Editing a nanobody against an FeS cluster biogenesis domain-containing protein

The target was an FeS cluster biogenesis domain-containing protein, used here with this sequence: MNIRITDEAKAAIHRLEREDKKVIRIRGTMTNSCSIFVDVDLIWDTYNADDVVYEDEHLIVQMDSFTKDYTGDTLKLDYKTTGFSITTPSETLVYGLSIKK

The starting binder, numbered sequentially rather than by an antibody scheme, was this nanobody: QVQLVESGGGLVQPGGSLRLSCAASGSILPPTGRGWYRQAPGKQRELVAHIFLSGMTIYADSVKGRFTISRDNAKNTVYLQMNSLKPEDTAVYYCNEEQRDFRGPSGGSGKYYDSWGQGTQVTVSS

Backbone model:
């Protein structure tokens, strides 16, 4: 799994929570409808060593195996005036996110 | 805007094979997920197979190992190879395309909505 977290995203995460070490999850959720949809969002999370896809001194990012399969092996987490965005080489998965509780 | 046309259905004996095709026409922006669903008389429509833009595939348990979804992005076409057909596979098969619309004031994964084809009948004789 190749995940790039831009300097803009790291800065925005650091400003939004006051803990020294932050844990967030990129969460893919399939809907309960007759059709298949995957909603992607960001949530604050508790540490789970099995799901870590990125770690530095101040940040842990986590994804479950389903979400990694859905996104593919290359992912960018960025931050713009609209909020957080998550992209792959082929598409934007989501934009304008905040990190949910 | 997107028109989906299924083909390849028909009558086949148990144990036989069919290949369904779904050609999409119209503007397809942004990239989309596509799938096959089926509905037998008196039953609710059910997922058969889905292929995400990433290339990840999922299948209903009842068809795993027998059916294969694939795509040709240059032709905007998705396929369902159905092998080892059983009478319980008899249904109308529908092509589906997931669409996301990122236009608008709210962020998120965009608005999800579906386009559906008219369906193609698959009948496995008994």
């Amino acid at each position: 799994m190749n995940i790039r977290i831009t300097d803009e995203a790291k800065a925005a995460i650091h400003r939004l929570e006051r803990e020294d070490k932050k844990v967030i999850r990129i969460r893919g959720t399939m809907t309960n409808s007759c059709s298949i949809f995957v909603d992607v969002d960001l949530i604050w999370d508790t540490y789970n060593a099995d799901d870590v896809v990125y770690e530095d001194e101040h940040l842990i990012v986590q994804m479950d195996s389903f979400t990694k399969d859905y996104t593919g092996d290359t992912l960018k987490l960025d931050y713009k005036t609209t909020g957080f965005s998550i992209t792959t080489p082929s598409e934007t998965l989501v934009y304008g996110l905040s990190i949910k509780k | 805007q997107v028109q989906l046309v299924e083909s390849g259905g028909g009558l086949v004996q148990p144990g036989g094979s069919l290949r369904l095709s779904c050609a999409a026409s119209g503007s397809i922006l942004p990239p989309t997920g596509r799938g096959w669903y089926r509905q037998a008389p008196g039953k609710q429509r059910e997922l058969v197979a889905h292929i995400f833009l990433s290339g990840m595939t999922i299948y209903a348990d009842s068809v795993k190992g027998r059916f294969t979804i694939s795509r040709d992005n240059a032709k905007n076409t998705v396929y369902l190879q159905m092998n080892s057909l059983k009478p319980e596979d008899t249904a109308v098969y529908y092509c589906n395309e997931e669409q996301r619309d990122f236009r608008g004031p709210s962020g998120g994964s965009g608005k999800y909505y579906d386009s559906w084809g008219q369906g193609t009948q698959v009948t496995v004789s008994s």

All structures and outcomes below were computed, and none was confirmed by experiment.

The first candidate combined p.Pro31Ser in the binder's CDR1 with p.Leu53Arg in CDR2. Pro31 had no consistent contact with the target, while Leu53 rested against target Glu91. The pair ranked worse than the starting design, which remained the baseline. The variant could not be placed reliably on the target. Losing a rigid proline may have loosened CDR1, but the effects of the two edits could not be separated.

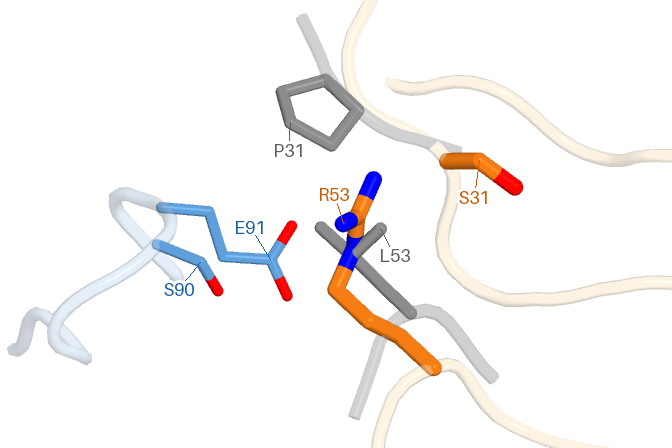
The edits p.Leu53Arg and p.Pro31Ser near target Ser90 and Glu91, with old side chains gray, new ones orange and target residues blue. Only one of the repeated predictions is pictured each time, with dashes for its possible hydrogen bonds; only those that persist from model to model count as bonds in the text.

In CDR3, p.Phe102Ser removed an aromatic ring that lay against Thr92 and Tyr95 on a target strand. Predicted affinity fell sharply, and the edit was dropped. No dependable binding arrangement emerged. Serine is too small and polar to cover the same surface, which suggested that the ring was an important anchor.

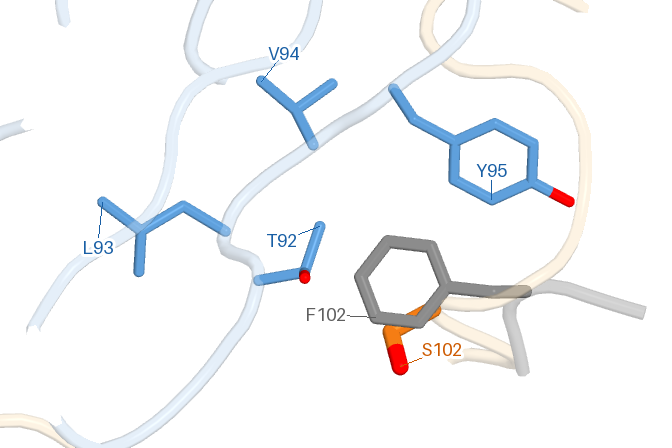
The edit p.Phe102Ser beside target Thr92, Leu93, Val94 and Tyr95.

The edit p.Glu98Val replaced an acidic CDR3 residue that leaned on target Phe37. It was predicted to stabilize the complex and entered the baseline. Val98 only grazed target Ser35 and Ile36, and binder Tyr37 lost its contacts with both, so added contact did not explain the gain. More likely, it helped to remove a charge from a nonpolar patch, where a carboxylate gives up water for little return.

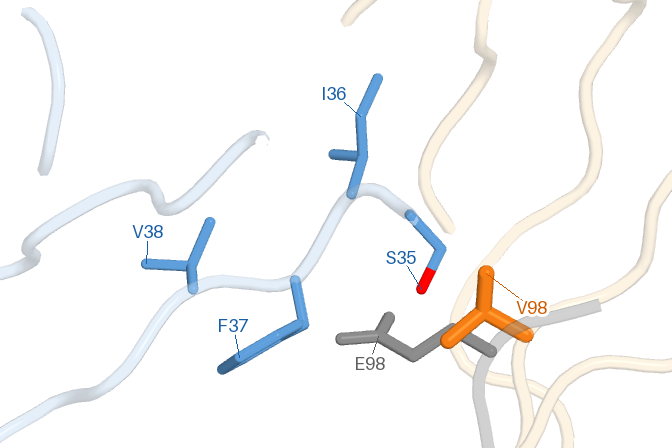
The edit p.Glu98Val with target Ser35, Ile36, Phe37 and Val38.

Next came p.Gly108Leu, at a CDR3 glycine whose backbone hydrogen-bonded to that of target Tyr95. This candidate ranked worse and was set aside. Leucine reached target Leu97, but the backbone bond disappeared. Binder Arg100 also lost its bonds to target Tyr70 and Glu91, and binder Ser109 its bond to target Val40. Accommodating a side chain probably displaced the loop.

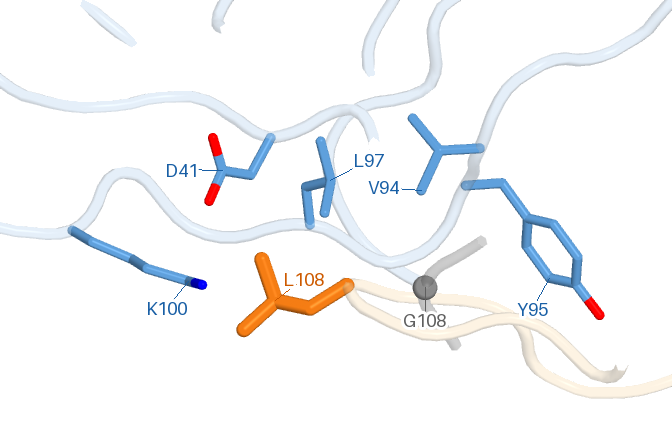
The edit p.Gly108Leu among target Asp41, Val94, Tyr95, Leu97 and Lys100.

In CDR2, p.Ser54Trp changed a serine that hydrogen-bonded to the backbone of Asp69 and Tyr70 in a target helix. Predicted affinity was much lower, so serine stayed. Tryptophan kept a bond to Tyr70 and pressed against that residue and target Glu91, but the Asp69 bond was lost, and binder Leu53 no longer met Glu91. The site appeared to suit a small polar group better than a bulky ring.

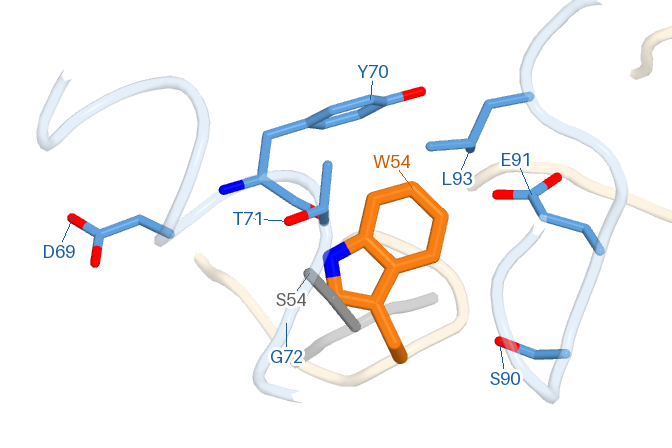
The edit p.Ser54Trp with target Asp69, Tyr70, Ser90, Glu91 and their neighbors.

The edit p.Gly107Lys added a long side chain where CDR3 had only brushed target Tyr95 and Gly96. It was predicted to improve binding and was carried forward. Lys107 lay against Gly96 without forming a salt bridge. A target glycine leaves its backbone exposed, and the hydrocarbon portion of lysine plausibly covered that surface.

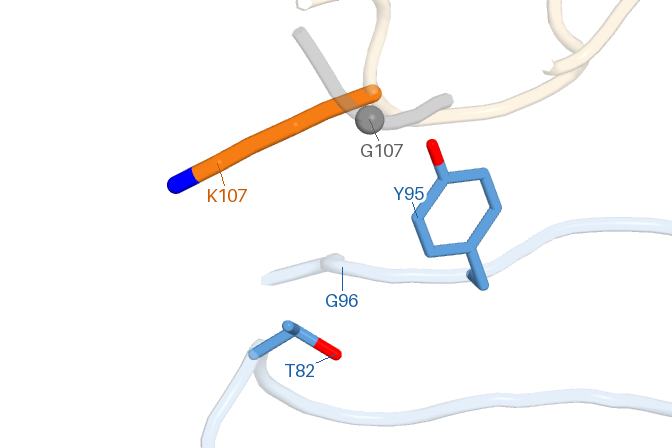
The edit p.Gly107Lys near target Thr82, Tyr95 and Gly96.

At the base of CDR2, p.His50Met replaced a ring that sat against target Ile36. The edit was predicted to destabilize the complex severely and was discarded. The variant had no convincing position on the target. Although methionine is hydrophobic, its flexible chain may have been a poor substitute for a flat ring that supported Ile36 and nearby binder residues.

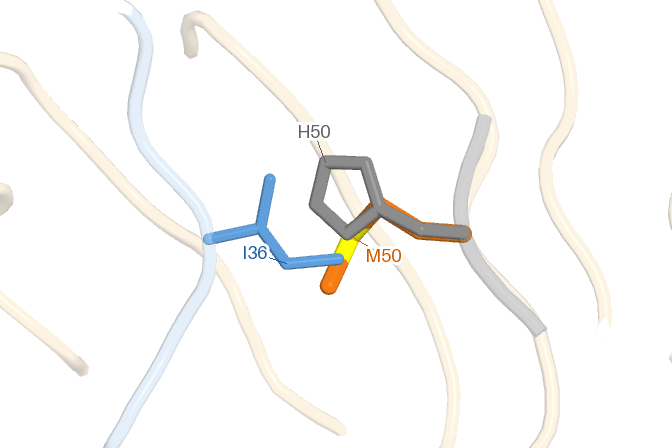
The edit p.His50Met beside target Ile36, with the variant laid onto the earlier design's pose.

Another candidate combined p.Leu53Arg with the CDR3 edits p.Pro105Gly and p.Tyr112Arg. Leu53 touched target Glu91, Pro105 had no lasting contact, and Tyr112 lay on target Phe37 while hydrogen-bonding to the Val38 backbone. Predicted affinity rose, and all three edits joined the baseline.

Arg53 hydrogen-bonded to target Ser90 and packed against it and Glu91, while Gly105 skimmed target Tyr95. Arg112 retained the Phe37 contact and bonded to the side chain and backbone of target Ser35. Binder Val98 and Arg100 also settled against Phe37, although Arg100 left target Thr92 and Leu93. Arginine can both pack and donate hydrogen bonds, which may have suited these sites, but no single edit could be credited. Arg53, also present in the first candidate, was evidently acceptable in this setting.

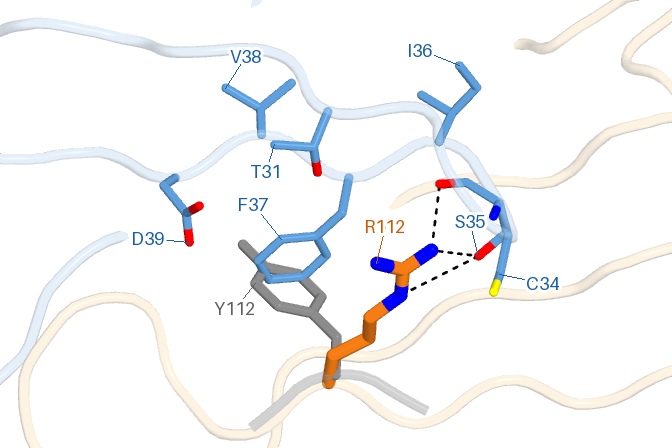
The edit p.Tyr112Arg beside target Thr31 and the stretch from Cys34 to Asp39.

In CDR1, p.Thr32Val exchanged a hydroxyl for a methyl group at a residue that hydrogen-bonded to target Tyr70 and Glu91. The candidate ranked worse, leaving the baseline unchanged. Valine made only glancing contact with target Phe37 and Glu91. Because the two side chains are similar in shape, the lost hydrogen bonds were the likely cause.

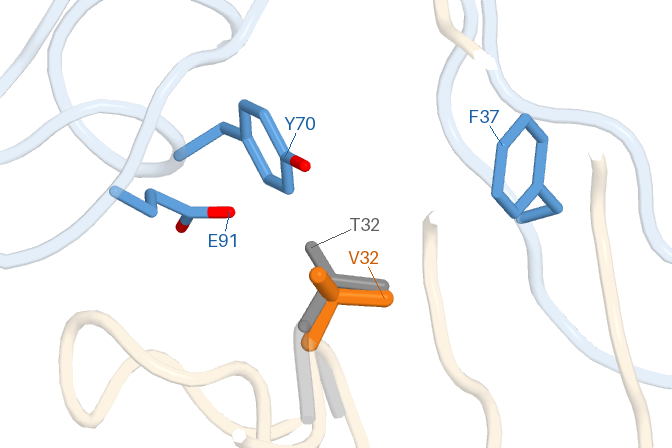
The edit p.Thr32Val with target Phe37, Tyr70 and Glu91.

The edit p.Val98Glu restored the original glutamate where valine now rested on target Phe37. It was predicted to impair binding, and valine was retained. Glu98 scarcely reached target Ile36 and Phe37, and binder Ser109 traded its bond to the target Val40 backbone for one to Asp39. Valine had now been preferred in two backgrounds, supporting the idea that this patch disfavored a negative charge.

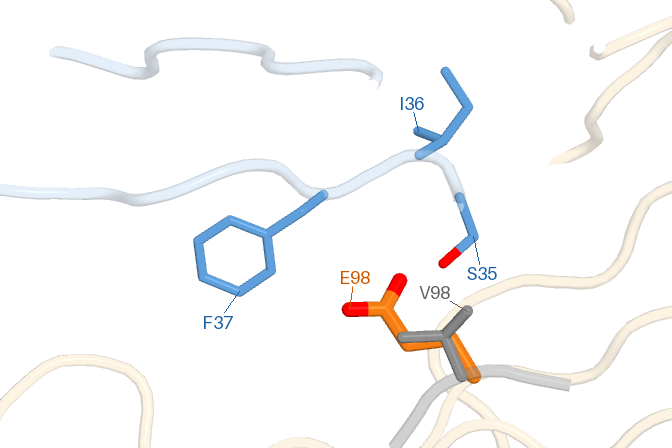
The edit p.Val98Glu near target Ser35, Ile36 and Phe37.

At the start of CDR3, p.Asn96Pro altered a residue in marginal contact with target Ser35. Predicted affinity dropped steeply, and the edit was rejected. No reliable model of the complex was obtained. Proline restricts the backbone and lacks an amide hydrogen, so it may have distorted the binder strand leading into CDR3.

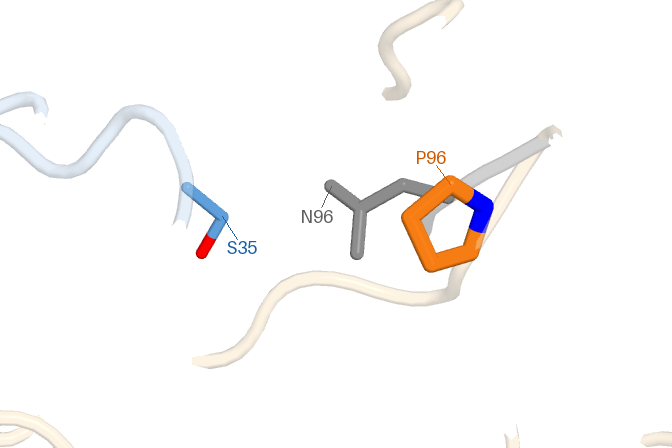
The edit p.Asn96Pro near target Ser35, with the variant superimposed on the earlier design's pose.

With p.Lys107Arg, one basic residue replaced another at the contact with target Gly96. Predicted affinity was essentially unchanged, so the baseline kept lysine. Arginine packed against target Thr82 and Gly96 and hydrogen-bonded to both backbones. These bonds may have done little more than replace bonds to water.

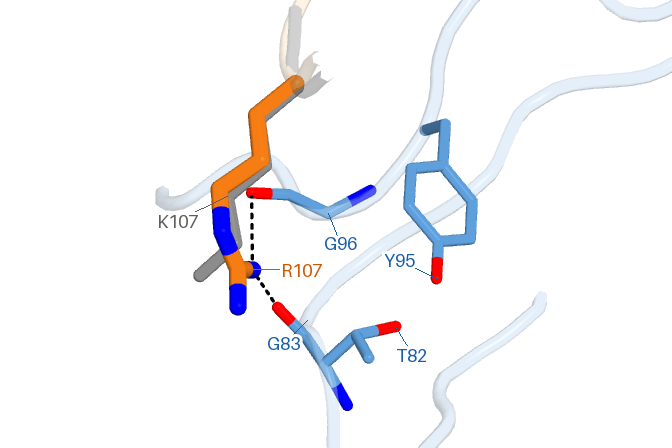
The edit p.Lys107Arg with target Thr82, Gly83, Tyr95 and Gly96.

The edit p.Thr32Glu put an acid in place of the hydroxyl that bonded to target Tyr70 and Glu91. It was predicted to destabilize the complex and was not kept. Glu32 still bonded to Tyr70, but its charge lay close to that of Glu91, making repulsion a likely penalty. Binder Arg53 gained a salt bridge to Glu91 while losing its packing and backbone bond with target Ser90.

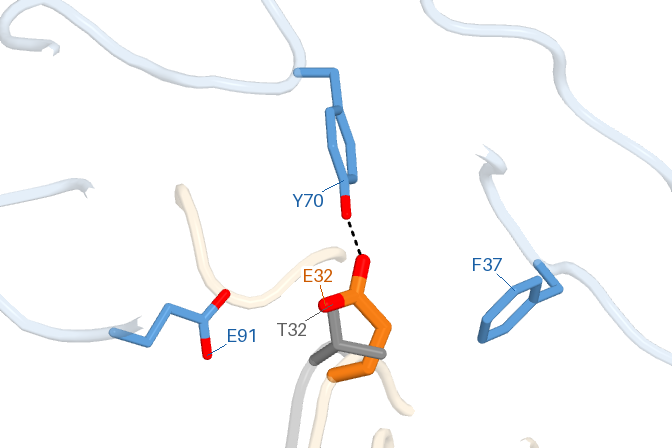
The edit p.Thr32Glu beside target Phe37, Tyr70 and Glu91.

The edits p.Thr32Arg, p.Asn96Leu and p.Gly108Tyr were then made together. Thr32 bonded to target Tyr70 and Glu91, Asn96 grazed target Ser35, and Gly108 paired with the target Tyr95 backbone. This candidate ranked far worse, and none of its edits was retained.

Arg32 kept a bond to Tyr70, formed a salt bridge with Glu91 and bonded to the backbone of target Thr92 and Leu93, while Leu96 remained barely in contact. Tyr108 lost the backbone pairing, and binder Arg100 and Ser109 lost their bonds to target Tyr70 and Val40, respectively. The resemblance to p.Gly108Leu made position 108 a suspect, though the other edits could have contributed.

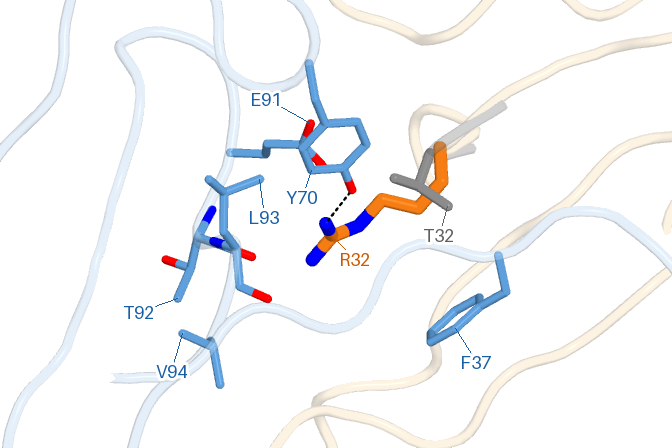
The edit p.Thr32Arg with target Phe37, Tyr70 and Glu91 through Val94.

A further candidate paired p.Met56Phe in CDR2 with p.Lys107His in CDR3. Met56 lay across the target helix at Phe66, Asp69 and Tyr70, and Lys107 covered target Gly96. Predicted affinity was higher, and the pair became part of the baseline. Both new residues kept the same partners, and binder Arg100 regained a salt bridge to target Glu91. Phenylalanine may have fitted the aromatic helix face more snugly, but neither edit was tested alone.

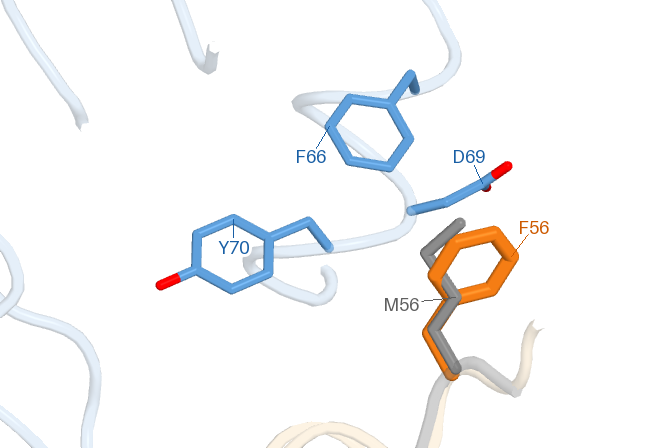
The edit p.Met56Phe against target Phe66, Asp69 and Tyr70.

In CDR3, p.Ser106Phe enlarged a residue that by then only lightly touched target Tyr95. The edit was predicted to impair binding greatly and was abandoned. Phe106 packed on target Tyr95 and Gly96, binder His107 gained a backbone bond to Tyr95, and binder Arg53 formed a salt bridge with target Glu91. However, binder Arg100 lost its bonds to target Tyr70 and Glu91, and Arg53 its packing on target Ser90. The ring seemed to have won local contact by shifting the loop.

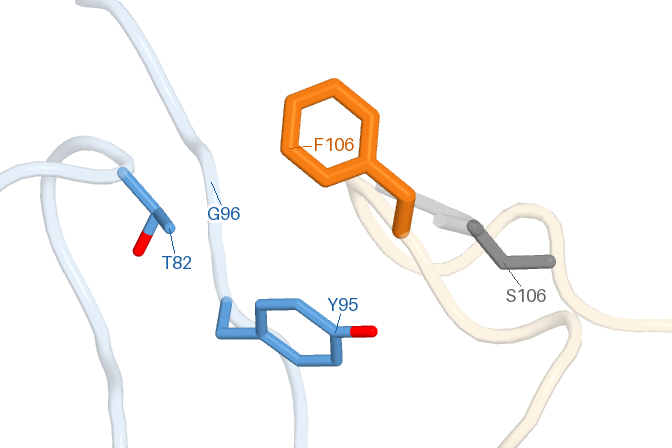
The edit p.Ser106Phe near target Thr82, Tyr95 and Gly96.

The edit p.Asn96Ile introduced a branched nonpolar side chain at the weak contact with target Ser35. It ranked about level with the baseline, which kept asparagine. Ile96 packed on Ser35, but binder Tyr37 lost that contact and binder Val98 left target Phe37, so gains and losses may have cancelled. This tolerance suggested that proline's earlier effect had come from the backbone.

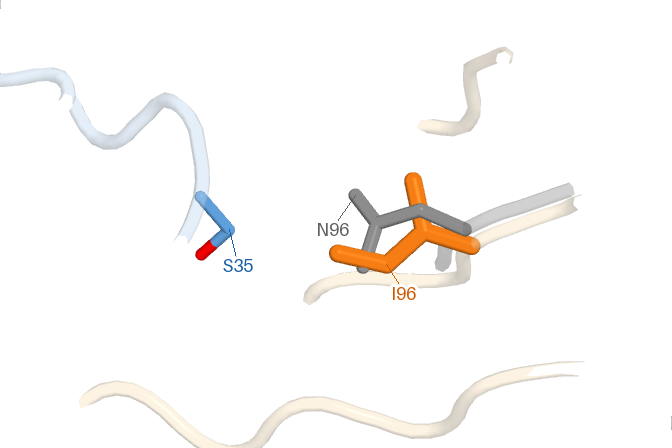
The edit p.Asn96Ile beside target Ser35.

The best design overall carried p.Leu53Arg, p.Met56Phe, p.Glu98Val, p.Pro105Gly, p.Gly107His and p.Tyr112Arg. It ranked far better than the starting nanobody and had a confidently predicted interface. Its sequence was: QVQLVESGGGLVQPGGSLRLSCAASGSILPPTGRGWYRQAPGKQRELVAHIFRSGFTIYADSVKGRFTISRDNAKNTVYLQMNSLKPEDTAVYYCNEVQRDFRGGSHGSGKRYDSWGQGTQVTVSS

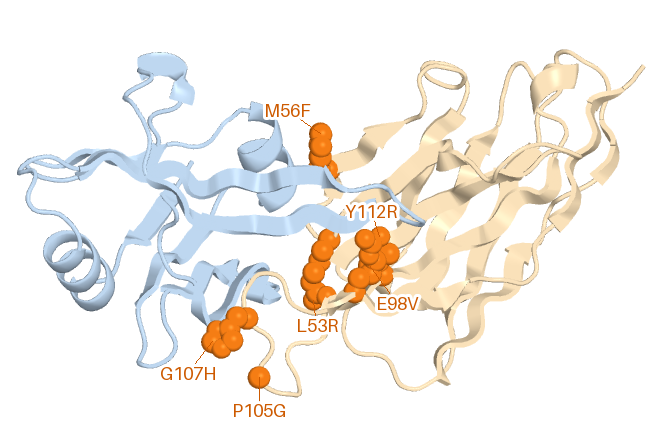
The whole final complex, with the target pale blue, the binder pale orange and side chains that differ from the start shown as orange spheres.

The predictions favored a binder that covered the target's nonpolar strand and helix surfaces. Target Ile36 was enclosed by binder Leu47, His50, Phe52 and Ile58, with histidine strongly preferred over methionine at 50. Beside target Phe37, valine was favored over glutamate at binder position 98. Binder Phe102 supplied an apparently essential ring against target Thr92, Val94 and Tyr95, and Phe56 covered the helix at target Phe66 and Tyr70. Lysine, arginine and histidine were all accommodated at binder position 107, over target Gly96.

At the polar sites, the predictions favored small hydroxyl side chains at binder positions 32 and 54, facing target Glu91 and the helix backbone, respectively. In the best design, binder Arg53, Arg100 and Arg112 supplied bonds to target Ser90, Glu91 and Ser35, respectively, though their separate contributions were not established. Glycine was favored at binder position 108, where it paired with the target Tyr95 backbone. The predictions argued against acids at binder positions 32 and 98, proline at 96, and bulky side chains at 54, 106 and 108, where new packing came at the expense of existing hydrogen bonds.